# Nanobody substitutions against a G39P N-terminal domain-containing protein

Target, the replicative helicase inhibitor G39P N-terminal domain-containing protein from Phascolarctobacterium (possibly one domain of it): MLKPYQTIGRALALFKAAGLAVPAYGEEEKRRLLDVWVQRYGALDSELFLKCSERLASGQRFPRFYDMDAALREEERVRSRRKEAAMPLAASVPVDYEGNRKRLRQLIERLTVRR

Starting binder, a 126-residue nanobody: QVQLVESGGGLVQPGGSLRLSCVASGFSFEDDYAYEEGWFRQAPGKEREGLSRIDNFLFDTTSYSDSVKGRFTISRDNAKNTVYLQMNSLKPEDTAVYYCARSPYGSWPSGEIDYWGQGTQVTVSS

The two are predicted to dock like this:
């Protein structure tokens, strides 16, 4: 399990290693970039975040928050469907797509407001 | 559990050289994203002074305080999990306990330091 700075730092370094243009040119800009990403995503499960980071590293540009938020929403949808499909039929609970979207929105909103 | 252990201190004449080592355990420098390592020193009766730091995050950088710039060189060997401070042209004013430190990137030199070593004494005298 990685600490938030290591998790976010690994993702940003992966994007650089993939050849994506880093939007930070000096030490202050590097720290600010790291801080805002830690603020937004540092509380998330690191395995989930890094999986999405690996997918975005194959893209054409350094991910913006919109890109990562979309990747997280999609991965959460996929995981919810896998969890539902693995439950016994008699004990199945319908996937709460609206509740899942609300939880993600609330997390993003809290991180955005705290900036 | 993160630990930092310094070595290489000792007694040296003015104009001499020493190389300090800081061996890290509890993490691997290969997984060391968005962190930096650095050296501080504290002479008796004085405040702790930041000397040098190194990172390999995004655009590898090093920094030095004015008091040691040009005389001290920081380096890092990821395979040995070790940070070094090469100290040349030593002066009596460099006499102090030298500490290795680790913190999130951007904490140098006045920010919060997460981990400290126990320190190694360097004495520069005739």
């Amino acid at each position: 399990m990685l600490k938030p700075y290591q998790t976010i730092g690994r993702a940003l370094a992966l994007f650089k290693a993939a050849g994506l243009a880093v939007p930070a040119y000096g030490e202050e800009e590097k720290r600010r970039l790291l801080d805002v990403w830690v603020q937004r995503y540092g509380a998330l499960d690191s395995e989930l975040f890094l999986k999405c980071s690996e997918r975005l590293a194959s893209g054409q540009r350094f991910p913006r928050f919109y890109d990562m938020d979309a990747a997280l929403r999609e991965e959460e949808r996929v995981r919810s469907r896998r969890k539902e499909a693995a439950m016994p039929l008699a004990a199945s609970v319908p996937v709460d797509y609206e509740g899942n979207r609300k939880r993600l929105r609330q997390l993003i909103e809290r991180l955005t407001v705290r900036r | 559990q993160v630990q930092l252990v310094e070595s290489g201190g000792g007694l040296v004449q003015p104009g001499g050289s020493l190389r300090l080592s800081c061996v890290a355990s509890g993490f691997s420098f290969e997984d060391d994203y968005a962190y930096e390592e650095g050296w501080f020193r504290q002479a008796p009766g004085k405040e702790r002074e930041g000397l040098s730091r190194i990172d390999n995050f995004l655009f590898d950088t090093t920094s030095y305080s004015d008091s040691v710039k040009g005389r001290f060189t920081i380096s890092r060997d990821n395979a040995k999990n070790t940070v070094y401070l090469q100290m040349n042209s030593l002066k009596p004013e460099d006499t102090a306990v030298y500490y290795c430190a680790r913190s999130p990137y951007g904490s140098w030199p006045s920010g919060e330091i997460d981990y400290w070593g126990q320190g190694t004494q360097v004495t520069v005298s005739s």

The site lay on two helical stretches of the target, one carrying Leu2, Tyr5, Gln6, Gly9, Arg10, Leu12, Ala13 and Lys16, the other Glu27, Lys30, Arg31, Leu33 and Leu34, with Val22 in a loop between them. The starting nanobody reached it with all three CDRs. Numbering is sequential along each chain, with no antibody scheme.

All structures were computer models, and every effect on binding was predicted from them rather than measured. At each step, a script made substitutions in the best design so far, the incumbent.

## 1. Y35M+P104L

Set against the starting design, Y35M+P104L was predicted to bind far better and became the incumbent. In CDR1, Tyr35 had rested against target Tyr5 and Gln6, whereas Met35 reached target Leu2, a natural partner for a flexible, nonpolar chain. In CDR3, Leu104 kept proline's contact with target Tyr5 and added Arg31. Target Gln6 also gained hydrogen bonds from binder Asp32 and the Tyr33 backbone. CDR1 seemed better seated, but neither substitution could be credited alone.

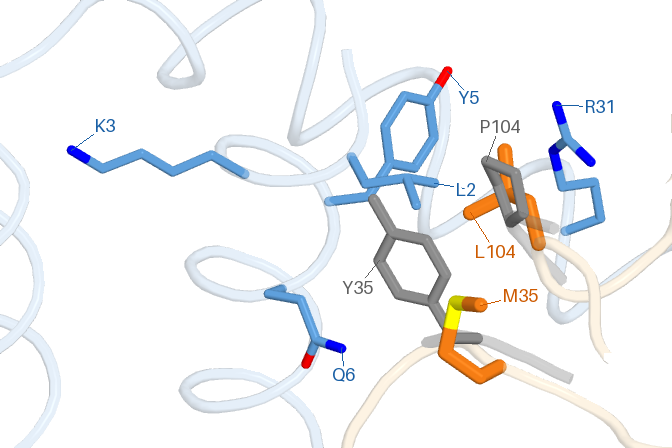
Y35M+P104L, with old side chains in gray, new ones in orange, and target Leu2, Tyr5, Gln6 and Arg31 in blue. Dashes in these pictures mark polar contacts in a single prediction; the text goes by what most predictions agree on, which may be fewer bonds.

## 2. M35Y+L104P+Y105F

With M35Y+L104P+Y105F, the complex was predicted to form far less readily, and the variant was dropped. It undid step 1 and removed the hydroxyl of binder Tyr105, a residue that had hydrogen-bonded to target Lys30 while lying against Glu27 and Arg31. No reliable pose emerged, and the reversions alone could have explained the decline.

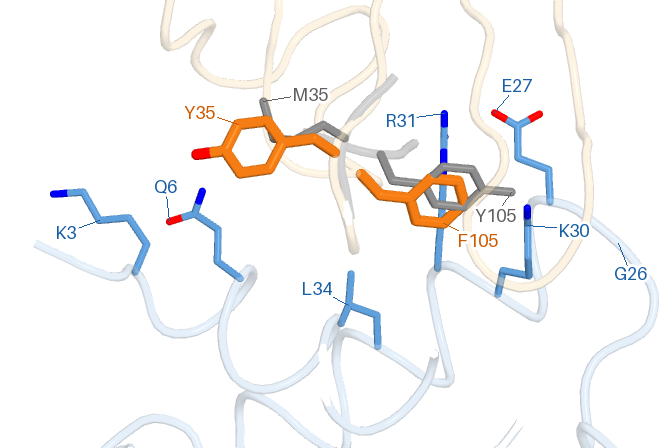
M35Y and Y105F near target Gln6, Glu27, Lys30 and Arg31.

## 3. F59G

For predicted binding, F59G was beneficial, and it was carried forward. In CDR2, Phe59 had leaned on target Lys16 and Val22 and made a backbone hydrogen bond to Lys30. Glycine only grazed those lysines. Binder Leu58 switched its backbone hydrogen bond from target Lys16 to Lys30, while binder Tyr105 lost its bond to Lys30. These contacts did not explain the gain, though glycine's backbone freedom may have relaxed the loop.

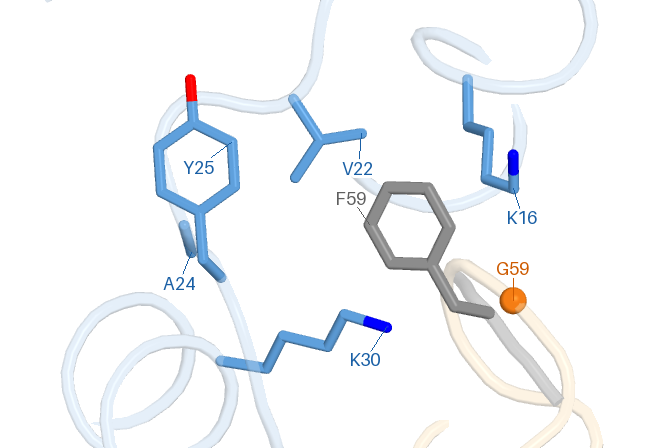
F59G beside target Lys16, Val22 and Lys30.

## 4. L104N

Judged against the incumbent, L104N greatly diminished predicted binding and was rejected. In the current model, binder Leu104 had nestled against target Leu2 and Tyr5. Asparagine, similar in size but polar, scarcely reached Tyr5, suggesting that this patch needed a hydrophobic partner. Hydrogen bonds from binder Asp32 to target Gln6 and from binder Tyr105 to target Arg31 also disappeared. New CDR2 contacts with target Lys30, including a salt bridge from Asp55, did not compensate.

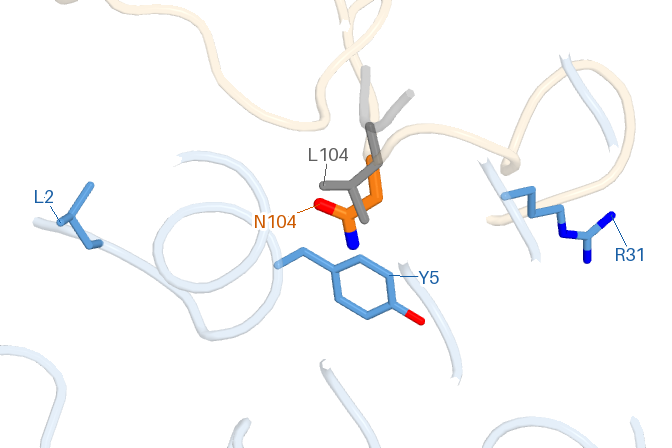
L104N among target Leu2, Tyr5 and Arg31.

## 5. M35L+E112S

With M35L+E112S, computed binding deteriorated sharply, so the incumbent stayed. Binder Met35 had touched target Leu2, while Glu112 in CDR3 had no steady partner. Shorter, branched leucine was therefore the likelier culprit, but there was no dependable pose to check.

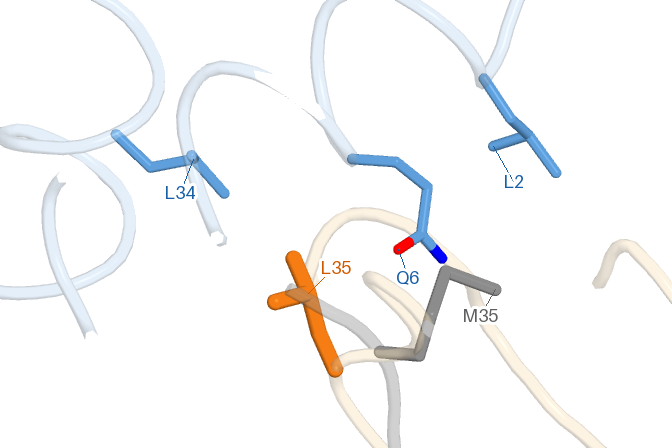
M35L laid onto the earlier design's pose, with target Leu2, Gln6 and Leu34.

## 6. Y33T+M35L

The Y33T+M35L variant was far inferior to the incumbent in predicted binding and was discarded. Binder Tyr33 had covered target Gly9, Arg10 and Ala13, where the small glycine and alanine left room for a ring to lie against the helix. Threonine probably could not span that surface. However, the variant could not be placed reliably, and M35L was already suspect.

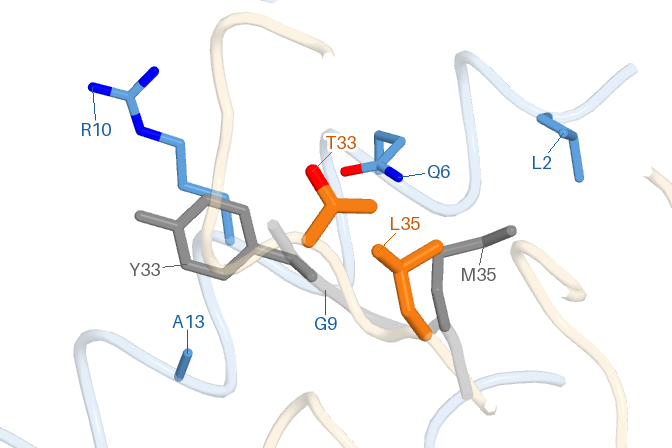
Y33T+M35L overlaid on the earlier pose, with target Leu2, Gly9, Arg10 and Ala13.

## 7. Y33D+A34K+L104K

After Y33D+A34K+L104K, the complex was expected to form far less readily, and the incumbent held. Charges replaced the binder's Tyr33 ring, its Ala34 methyl against target Tyr5 and Leu34, and its Leu104 against target Leu2 and Tyr5. Stripping water from charged groups is costly, which may explain why no convincing pose appeared.

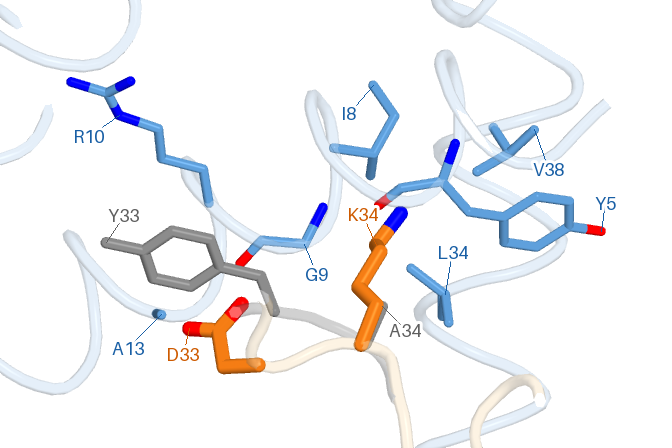
Y33D and A34K overlaid on the earlier pose, with target Tyr5, Gly9, Arg10 and Leu34.

## 8. Y33E+A34Y+R102T

Y33E+A34Y+R102T was very harmful to predicted binding and was not kept. Binder Arg102 had only brushed target Gln6, so suspicion fell mainly on CDR1, where a carboxylate replaced the ring over target Gly9 and a bulky ring replaced the methyl beside target Leu34. Without a trustworthy pose, lost packing and crowding both remained guesses.

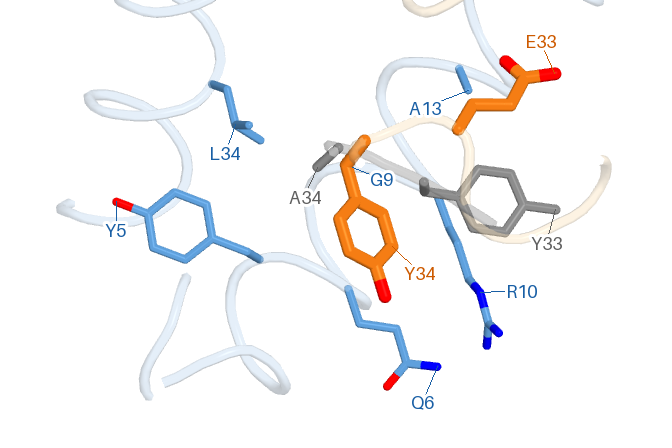
Y33E and A34Y near target Tyr5, Gly9, Ala13 and Leu34.

## 9. Y33F+A34V

Compared with the incumbent, Y33F+A34V gave diminished predicted binding and was set aside. Binder Phe33 retained target Ala13 but lost Gly9, Arg10 and the backbone hydrogen bond to Gln6. Binder Val34 kept target Tyr5 and Leu34 and added Gln6 and Gly9. Valine may have displaced its neighbour, though this pair could not separate that from the missing hydroxyl.

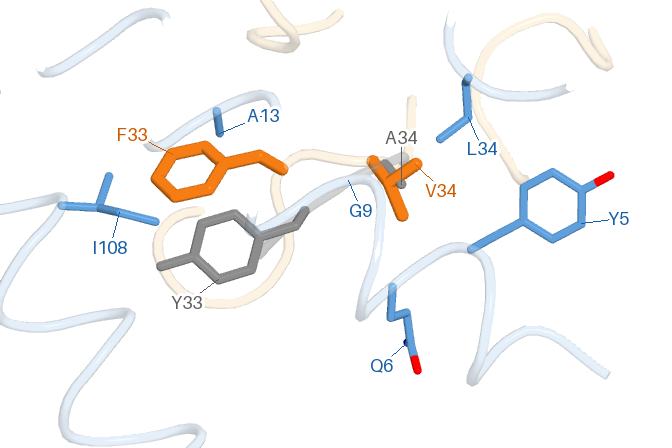
Y33F+A34V with the old binder laid onto the new pose, near target Gln6, Gly9, Ala13 and Leu34.

## 10. L58I+T61I

Modelled binding deteriorated badly with L58I+T61I, leaving the incumbent in place. Binder Leu58 had sat among target Leu12, Lys16, Val22 and Lys30, with a backbone hydrogen bond to Lys30, which binder Thr61 only skimmed. No credible pose was found. Reshaping the well-surrounded leucine looked the more likely cause.

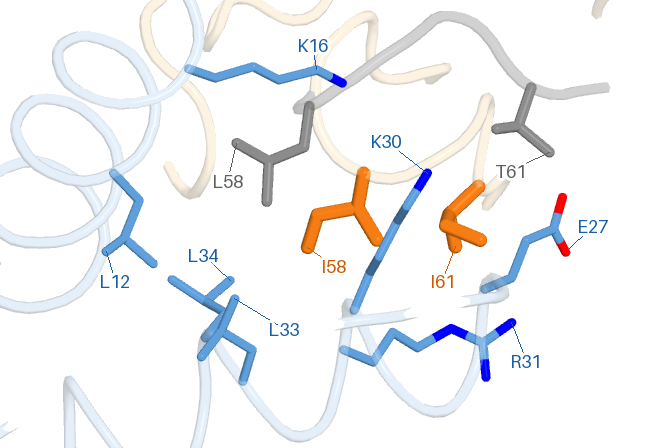
L58I+T61I near target Leu12, Lys16, Glu27 and Lys30.

## 11. D55S+N56S+E112S

The D55S+N56S+E112S variant was superior in predicted binding and became the incumbent. None of these binder positions had a steady target contact before or after, so contacts did not explain the gain. Removing negative charge or altering loop preferences might have helped indirectly. The presence of E112S here also strengthened the case against M35L in step 5.

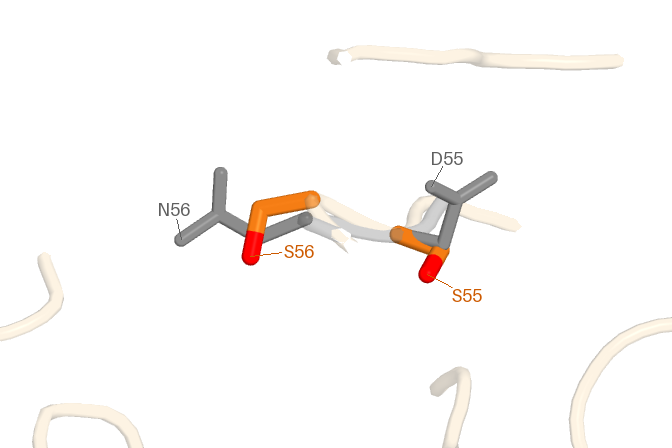
D55S and N56S, with no target residue close enough to be drawn.

## 12. M35F+L58D+L104W

Upon M35F+L58D+L104W, the complex was predicted to form far less readily, and the variant was rejected. Rigid rings replaced binder Met35, against target Leu2, and binder Leu104, now against target Tyr5 and Arg31. Aspartate put a charge where binder Leu58 had met target Leu12, Lys16 and Lys30. Those lysines may have served mainly as hydrocarbon walls, but the pose was too uncertain to apportion blame.

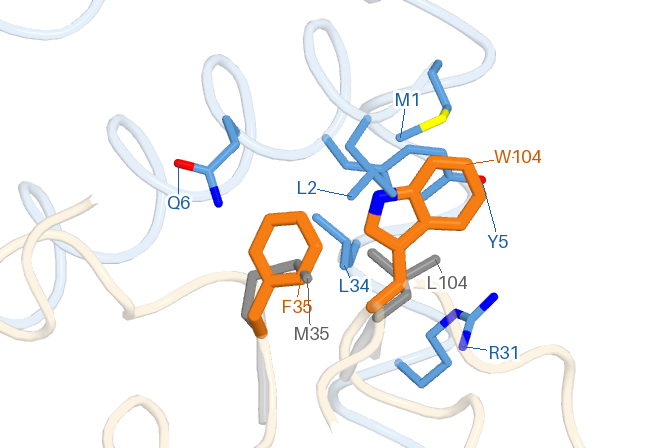
M35F and L104W overlaid on the earlier pose, with target Leu2, Tyr5 and Arg31.

## 13. A34G+R53Y

For computed binding, A34G+R53Y was very harmful, and the incumbent remained. Without its methyl, binder position 34 lost its packing against target Tyr5 and Leu34, and hardly touched Gly9 and Leu34. Binder Asp32 and Tyr33 lost their hydrogen bonds to target Gln6. In CDR2, the Arg53 salt bridge to target Glu27 gave way to packing and a hydrogen bond from neutral tyrosine. Either substitution could have been costly.

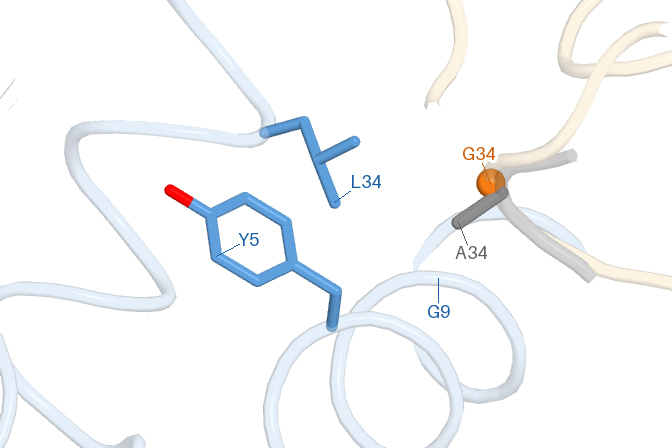
A34G beside target Tyr5, Gly9 and Leu34.

## 14. L58I

Judged against the incumbent, L58I alone greatly diminished predicted binding and was dropped. Binder Leu58 had fitted among target Leu12, Lys16 and Lys30, yet its isomer yielded no reliable pose. Isoleucine branches nearer the backbone, which may have disturbed that fit or the backbone hydrogen bond to Lys30. This substitution could by itself have accounted for step 10.

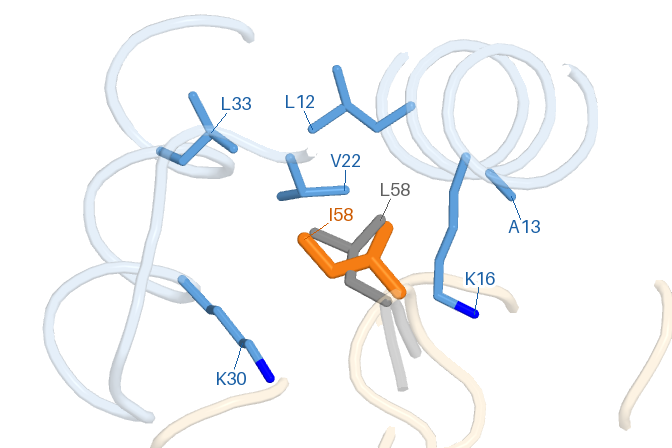
L58I among target Leu12, Lys16, Val22 and Lys30.

## 15. A34W+D114M

With A34W+D114M, predicted binding deteriorated steeply, and neither substitution was kept. Binder Trp34 lay against target Gln6 and Gly9 instead of Tyr5 and Leu34. Binder Asp32 and Tyr33 lost their bonds to target Gln6, and Tyr33 came off Gly9, as though the indole had pushed CDR1 aside. Binder Met114 touched target Leu2, as aspartate had. New contacts from binder Leu58 to target Val22 and from binder Ser63 to target Glu27 did not offset the loss.

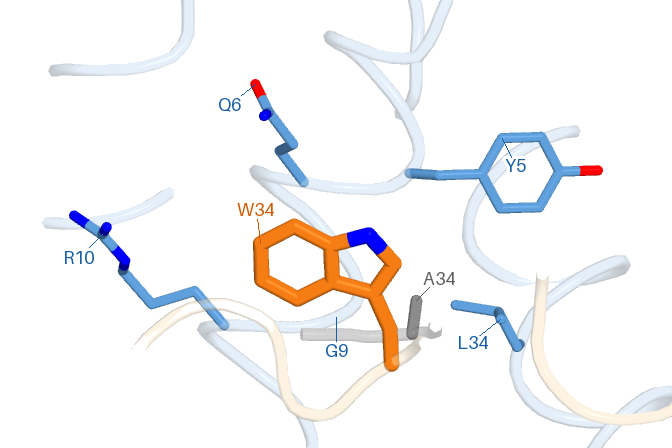
A34W near target Tyr5, Gln6, Gly9 and Leu34.

## 16. Y33F+F57Y+Y105D

Set against the incumbent, Y33F+F57Y+Y105D was far inferior in modelled binding and was discarded. Besides taking the hydroxyl from binder Tyr33, it added one to Phe57, which had faced nonpolar target Gly9, Leu12 and Leu34. It also replaced the binder ring spanning target Glu27, Lys30 and Arg31 with a short acid that Glu27 might repel. No dependable pose distinguished these possible causes.

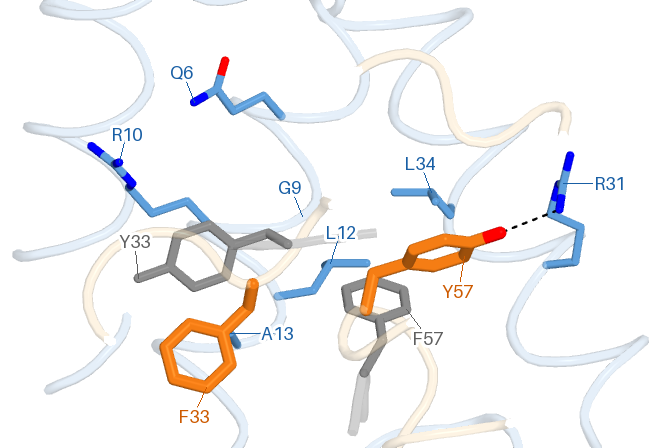
Y33F and F57Y near target Gly9, Leu12, Ala13 and Leu34.

## 17. L104F+Y105D

After L104F+Y105D, the complex was expected to form far less readily, so the incumbent stood. Binder Leu104 had contacted target Tyr5 and Arg31, and binder Tyr105 had lain along target Glu27, Lys30 and Arg31. The variant could not be placed with confidence. As in step 16, aspartate may have been a poor exchange for a broad ring despite the positive charges nearby, but Y105D was never tested alone.

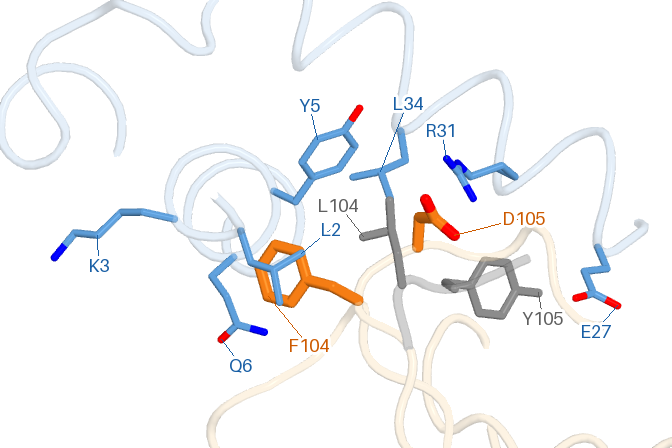
L104F+Y105D overlaid on the earlier pose, with target Tyr5, Glu27 and Arg31.

## 18. A34V

A34V was harmful to predicted binding and was not carried forward. Binder Val34 again added target Gln6 and Gly9 to alanine's contacts, and binder Leu58 gained target Val22. However, binder Tyr33 lost its backbone hydrogen bond to target Gln6. That bond had also vanished in the glycine and tryptophan variants, suggesting that alanine held CDR1 at a suitable distance from the helix.

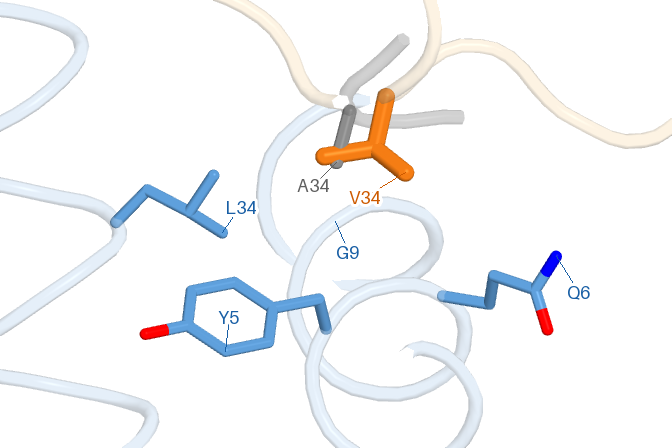
A34V beside target Tyr5, Gln6, Gly9 and Leu34.

## The resulting design

The best design came from step 11 and carried Y35M+D55S+N56S+F59G+P104L+E112S. It was predicted to bind far better than the start, with a confidently modelled interface.

Its sequence: QVQLVESGGGLVQPGGSLRLSCVASGFSFEDDYAMEEGWFRQAPGKEREGLSRISSFLGDTTSYSDSVKGRFTISRDNAKNTVYLQMNSLKPEDTAVYYCARSLYGSWPSGSIDYWGQGTQVTVSS

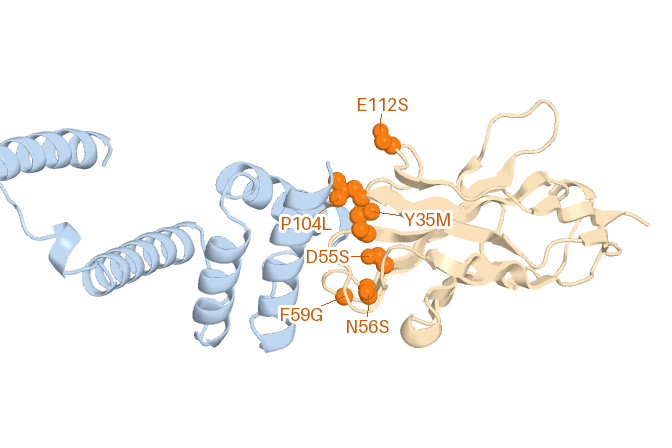
The whole final complex, with the target pale blue, the binder pale orange and side chains that differ from the start as orange spheres.

## What the predictions favored

In CDR1, the predictions favored Tyr33 over target Gly9, Arg10 and Ala13, a small Ala34 against target Tyr5 and Leu34, and a flexible Met35 at target Leu2. Hydrogen bonds to target Gln6 from binder Asp32 and the Tyr33 backbone accompanied every improved design.

In CDR2, they favored nonpolar Phe57 and specifically leucine at 58 around target Leu12, followed by glycine at 59. Binder Arg53 paired with target Glu27. In CDR3, they favored hydrophobic Leu104 on target Tyr5 and the Tyr105 ring across target Glu27, Lys30 and Arg31. Serines at binder positions 55, 56 and 112 helped as a group, without steady contacts.

The firmest evidence came from single substitutions at binder positions 34, 58, 59 and 104. The changes to avoid were extra bulk at 34, isoleucine at 58, a polar side chain at 104 and, less certainly, charges in place of packing residues. Although the site was rich in lysine and arginine, the models mostly favored closely fitting nonpolar and aromatic side chains that left the backbone hydrogen bonds intact.